The target is a gamma-glutamylcyclotransferase AIG2-like domain-containing protein from Tumebacillus.

Target sequence: MAYFFAYGVSTDPERMQQEMGGYKSYQKAVLPDHACTFTYNPDYDGGATTLVQSQGDEALGVIYEIEESQLALFAEVDAEYALHKMQVQAGGELIEAYVLLPIEEETLTLPVSNYLERVRKGLMVHHAVEDVERYLQAGLARVTSSDRH

Starting minibinder sequence: NEEIDEEEFRKIIKLLIKDIVEDLDIDFDLDNEEELEELIDQVQKLFNLMLEIKKENDDDDDSYFNVFDPDYIRFLMTKLIRGFPREQRRRKQ

All structures and outcomes described here are computed predictions, not measurements, and real binding may differ.

## Mutant 1: Asp60→Lys, Lys79→His

The starting design is the first baseline. Its loop residue Asp60 lies near the like-charged target Glu67, while Lys79, on helix 3, touches target Val77 and forms salt bridges with Asp43 and Asp78. Together the changes seem to hurt predicted binding greatly, and no reliable complex emerges. Histidine, shorter and mostly neutral, may serve the acidic patch poorly, though either change could be responsible.

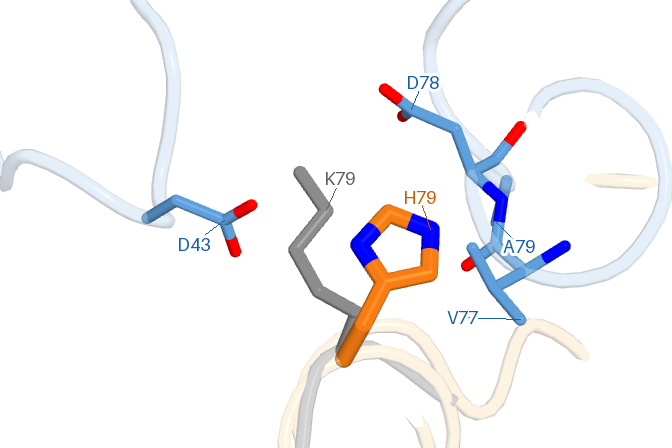
Lys79→His overlaid on the earlier pose near target Asp43, Val77 and Asp78, with the old side chain gray, the new orange and target residues blue. These views use one predicted model apiece and draw its polar contacts as dashes; the text goes by what most predictions agree on, which may be fewer bonds.

## Mutant 2: Phe65→Trp, Lys79→Ile

Binder Phe65, in the loop, rests against target Gly21, Gln70 and Leu73, and binder Lys79 pairs with the two aspartates. According to the model, these changes likely diminish binding sharply. The binder's placement becomes uncertain. Added bulk, lost charge or both could explain this.

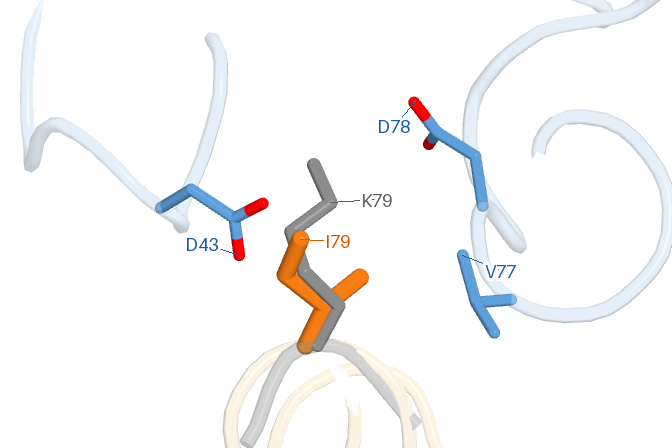
Lys79→Ile overlaid on the earlier pose beside target Asp43, Val77 and Asp78.

## Mutant 3: Tyr72→Arg, Arg90→Asp

On binder helix 3, Tyr72 covers target Glu19, Met20, Gly21 and Leu73, and Arg90 hydrogen-bonds to the backbone of target Ala79. Predicted affinity turns out much lower, with no dependable binding arrangement. Arginine may suit the partly nonpolar surface badly, and aspartate cannot donate the original hydrogen bond.

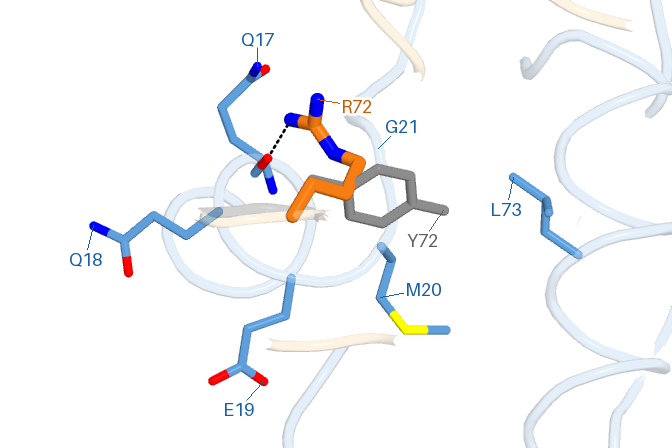
Tyr72→Arg with target Glu19, Met20, Gly21 and Leu73.

## Mutant 4: Phe65→Val

A single change removes the binder ring that lies on target Gly21, Gln70 and Leu73. This mutant is expected to bind less well. Valine only grazes Gly21 and Gln70, and binder Ser63 loses its hydrogen bond to target Glu67. The small side chain probably lacks the reach to seat the loop.

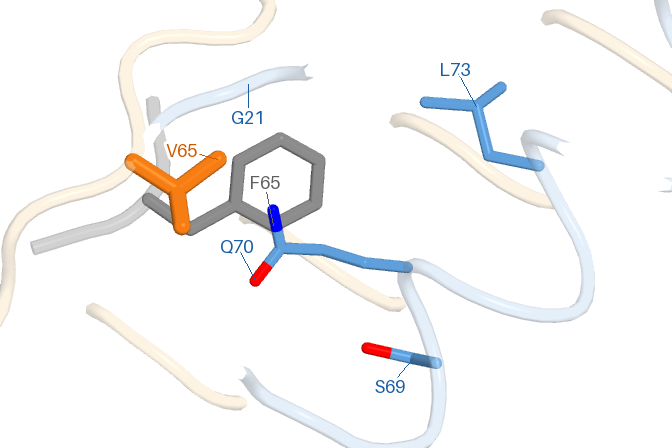
Phe65→Val with target Gly21, Gln70 and Leu73.

## Mutant 5: Lys45→Arg

Lys45, on binder helix 2, lies against target Glu76 and forms a salt bridge with it. Under this change, computed affinity hardly moves, so lysine stays. Arginine makes little contact with Glu76, but a new salt bridge between binder Arg86 and target Asp43 may compensate.

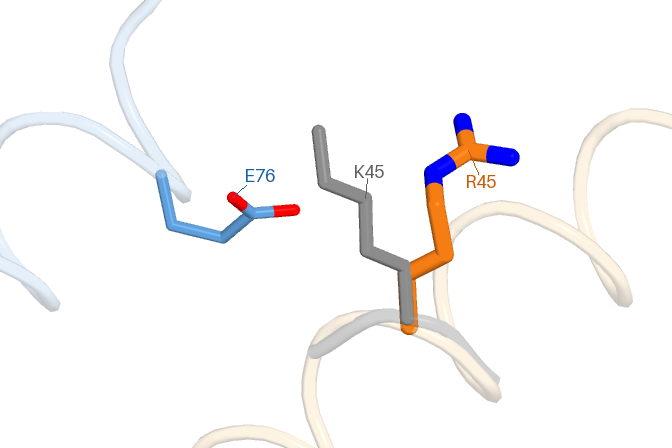
Lys45→Arg beside target Glu76.

## Mutant 6: Asp60→Tyr

Binder Asp60 places a negative charge near target Glu67. If the binder acquires tyrosine here, the complex is predicted to be less stable. Tyrosine finds no lasting partner on the target. Removing a repulsion would ordinarily help, so the contacts do not explain the result.

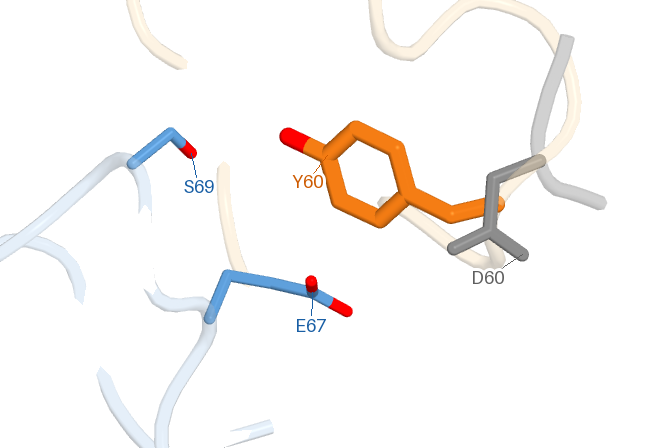
Asp60→Tyr with target Glu67 and Ser69.

## Mutant 7: Leu76→Gln

Leu76, on binder helix 3, makes nonpolar contacts with target Leu73 and Val77. The change seems to help predicted binding, and this mutant becomes the baseline. Glutamine hydrogen-bonds to the backbone of target Glu19. Binder Met50 also reaches target Leu73, binder Phe75 meets target Gln18, and the backbone of binder Tyr64 bonds to target Glu67. A well-placed polar bond, with these adjustments, apparently outweighs the lost packing.

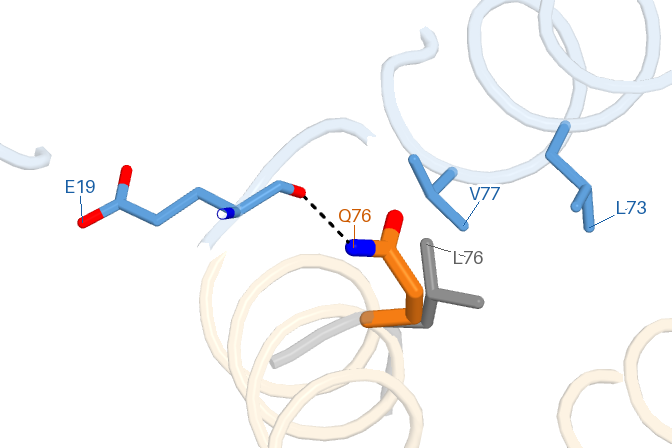
Leu76→Gln with target Glu19, Leu73 and Val77.

## Mutant 8: Phe75→Asn, Leu80→Pro

On binder helix 3, Phe75 leans on target Gln18 and Glu19, while Leu80 brushes target Glu76 and Val77. The model suggests that the pair greatly diminishes binding, and it offers no trustworthy placement. Proline lacks a backbone amide hydrogen and may disrupt the helix, although its effect cannot be separated from that of asparagine.

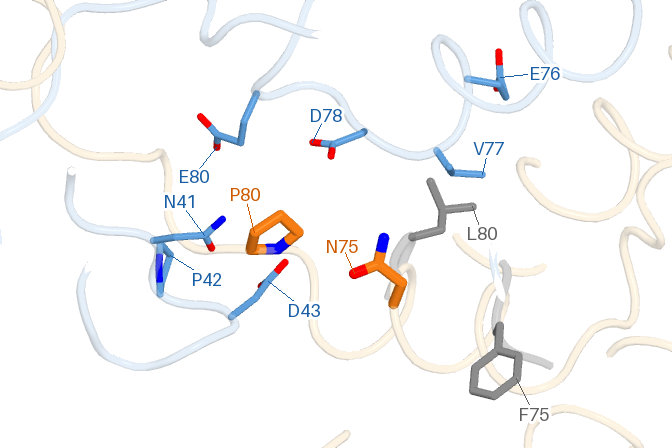
Phe75→Asn and Leu80→Pro overlaid on the earlier pose, with target Asp43, Glu76, Val77 and Asp78.

## Mutant 9: Lys79→Val

In this baseline, binder Lys79 contacts target Val77 and forms a salt bridge with target Asp78. Modelled affinity comes out far lower, and the complex has no reliable geometry. With the position now isolated, a long, positive side chain appears to suit this acidic neighborhood, an inference that also fits the histidine and isoleucine mutants.

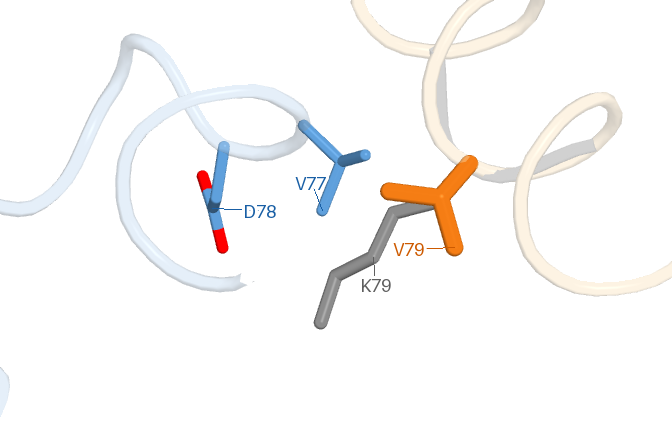
Lys79→Val overlaid on the earlier pose beside target Val77 and Asp78.

## Mutant 10: Tyr64→Met, Tyr72→Leu

Binder Tyr64 lies across target Gly22, Tyr23 and Lys24 and hydrogen-bonds to Gln70 and the Glu67 backbone. Binder Tyr72 covers target Glu19 through Gly21, plus Leu73. The mutant is predicted to bind about as well as the baseline and is not kept. Methionine retains target Gly22, Tyr23 and Glu67, and leucine retains Met20 and Leu73. Nonpolar packing may suffice, helped by a new backbone hydrogen bond from binder Phe65 to target Glu67.

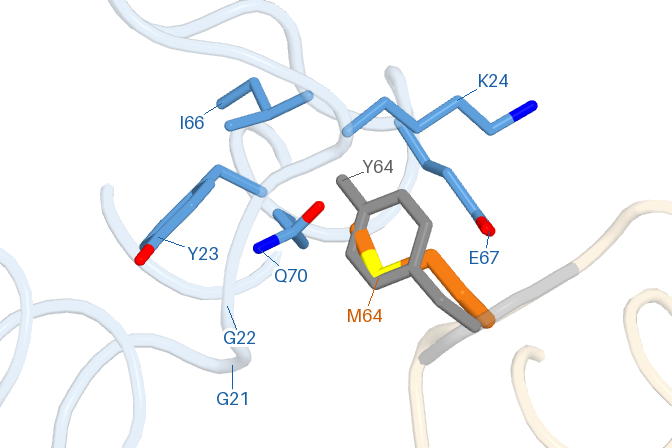
Tyr64→Met with target Gly22, Tyr23, Lys24, Glu67 and Gln70.

## Mutant 11: Phe75→Ser, Arg86→Lys

Binder Phe75 touches target Gln18 and Glu19. Farther along helix 3, Arg86 rests on target Pro42 and forms salt bridges with Asp43 and Glu80. Under these changes, predicted affinity falls steeply, leaving no well-defined complex. Serine offers little packing surface, and lysine may span two carboxylates less readily than arginine; either could matter.

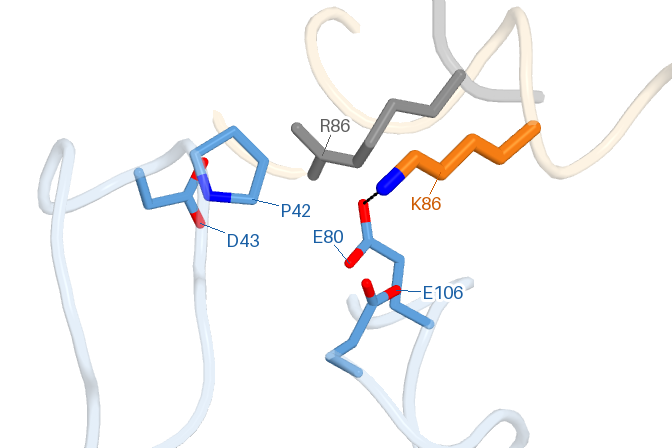
Arg86→Lys with target Pro42, Asp43 and Glu80.

## Mutant 12: Lys45→Arg, Tyr64→Trp

Binder Lys45 pairs with target Glu76, and binder Tyr64 spans target Gly22 through Lys24, Glu67 and Gln70. With both changes, the complex is expected to be about as stable as before, and the baseline stands. Arginine again skims Glu76. Tryptophan gives up the tyrosine's side-chain hydrogen bonds but keeps most of its packing and adds target Ile66, suggesting that the hydroxyl is dispensable.

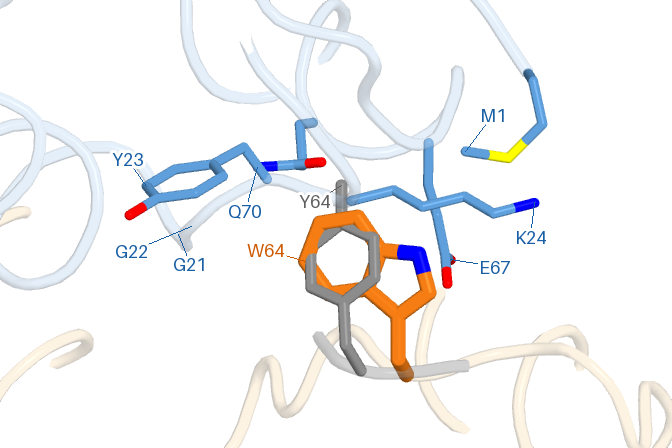
Tyr64→Trp with target Gly22, Tyr23, Lys24 and Glu67.

## Mutant 13: Lys45→Arg, Phe65→Val

Binder Lys45 engages target Glu76, while binder Phe65 sits by target Gly21 and Leu73. The combination seems to hurt modelled binding severely. Arginine keeps the salt bridge, but valine scarcely reaches the target, and binder Ser63 and Tyr64 each lose a hydrogen bond to target Glu67. The earlier single changes point to valine as the likelier cause.

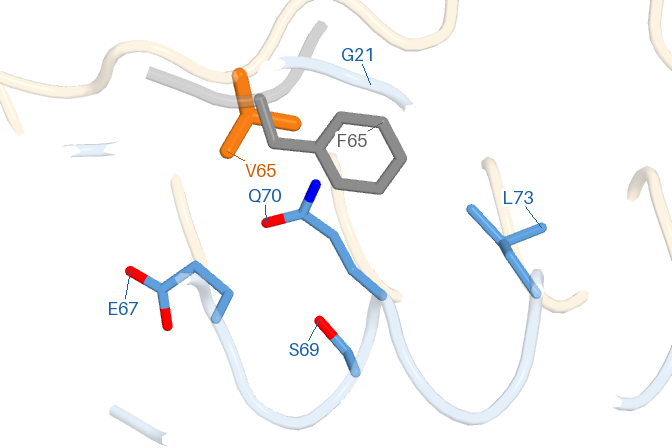
Phe65→Val with target Gly21, Glu67, Gln70 and Leu73.

## Mutant 14: Asn1→Ser, Ile53→Phe

Binder Asn1 has no persistent target contact, whereas Ile53, on helix 2, touches target Ser69 and Leu73. By the model's account, the pair likely enhances binding, and both changes enter the baseline. Phenylalanine spreads over target Gly21, Glu67, Gln70 and Leu73, and binder Glu56 gains a hydrogen bond to the target Ser69 backbone, although two loop bonds to Glu67 disappear. Since binder Ser1 stays unengaged, the larger ring is a plausible explanation, but it is not tested alone.

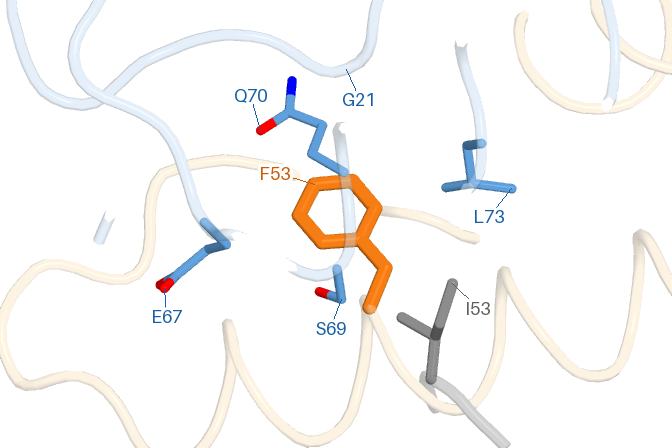
Ile53→Phe with target Gly21, Glu67, Ser69, Gln70 and Leu73.

## Mutant 15: Leu49→Ile

Leu49, on binder helix 2, fits against target Ala72, Leu73 and Glu76. Computed affinity turns out much lower. Isoleucine keeps only Glu76, binder Phe53 slips off target Gly21, and binder Glu56 loses its bond to the target Ser69 backbone. The two side chains are equal in size, so branching closer to the backbone probably spoils the fit.

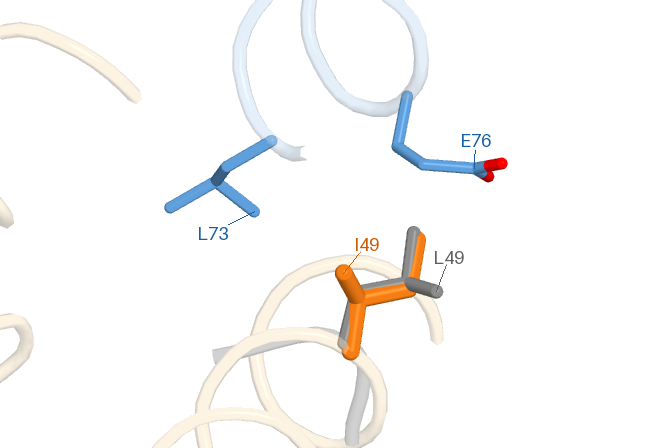
Leu49→Ile with target Leu73 and Glu76, the old binder overlaid on the new pose.

## Mutant 16: Asp62→Glu, Phe75→Leu

Asp62, in the binder loop, contacts target Lys24, and binder Phe75 now rests on target Glu19 alone. This mutant is predicted to bind better and becomes the baseline. Glutamate only brushes Lys24, and leucine keeps the Glu19 contact. Binder Tyr64 gains packing against target Gln70, while binder Lys79 loses its salt bridge to target Asp78. These contacts do not clearly explain the gain.

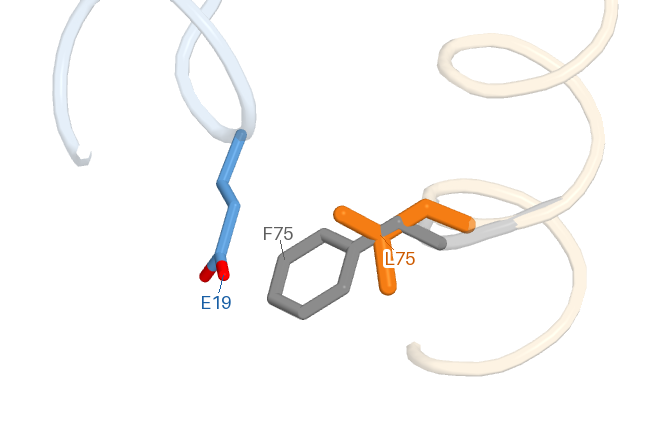
Phe75→Leu beside target Glu19.

## Mutant 17: Glu62→Arg, Leu80→Ile

Binder Glu62 lightly touches target Lys24, as binder Leu80 does target Glu76 and Val77. If the binder takes both changes, the complex is expected to be far less stable. Isoleucine settles against Val77, but arginine finds no steady partner, and binder Phe53 and Glu56 lose contacts. Repulsion from target Lys24 or helix strain from the branched isoleucine could contribute.

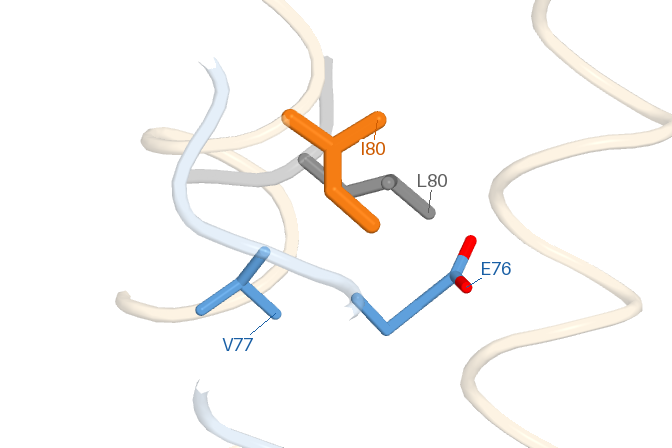
Leu80→Ile with target Glu76 and Val77.

## The final design

Mutant 16 is the best design, with predicted binding far better than at the start. It carries Asn1→Ser, Ile53→Phe, Asp62→Glu, Phe75→Leu and Leu76→Gln.

Final sequence: SEEIDEEEFRKIIKLLIKDIVEDLDIDFDLDNEEELEELIDQVQKLFNLMLEFKKENDDDDESYFNVFDPDYIRLQMTKLIRGFPREQRRRKQ

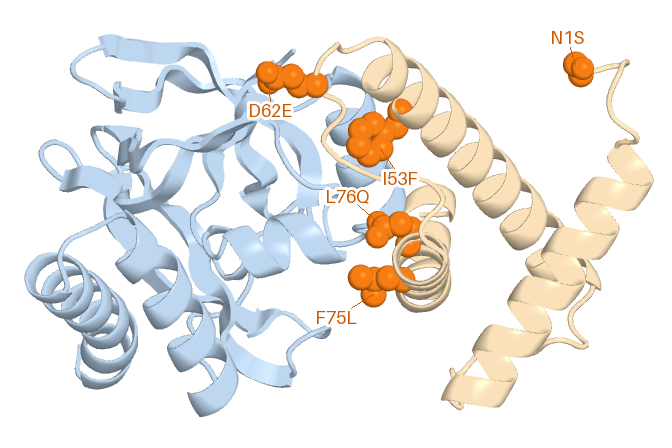
The final complex, with the target pale blue, the binder pale orange and side chains that differ from the start as orange spheres.

The predictions favor a binder that covers the surface around target Gly21 and Leu73 with closely fitting nonpolar side chains: leucine at binder position 49 and phenylalanine at 65 and probably 53. Binder positions 64 and 72 tolerate some other sizable nonpolar residues. Beside target Glu19, glutamine at binder position 76 supplies a favored hydrogen bond, and leucine is sufficient at 75.

Toward the acidic region of target Asp43, Glu76, Asp78 and Glu80, the predictions favor long, positive side chains. The case is clearest for binder Lys79, even though its salt bridges do not persist. Binder Arg86 and Arg90 are supported only by paired changes, and position 45 accepts lysine or arginine.

In the binder, the predictions argue against isoleucine at 49, tyrosine at 60 and valine at 65 or 79. Paired changes also cast doubt on arginine at 62 or 72, small polar residues at 75, and proline or isoleucine at 80.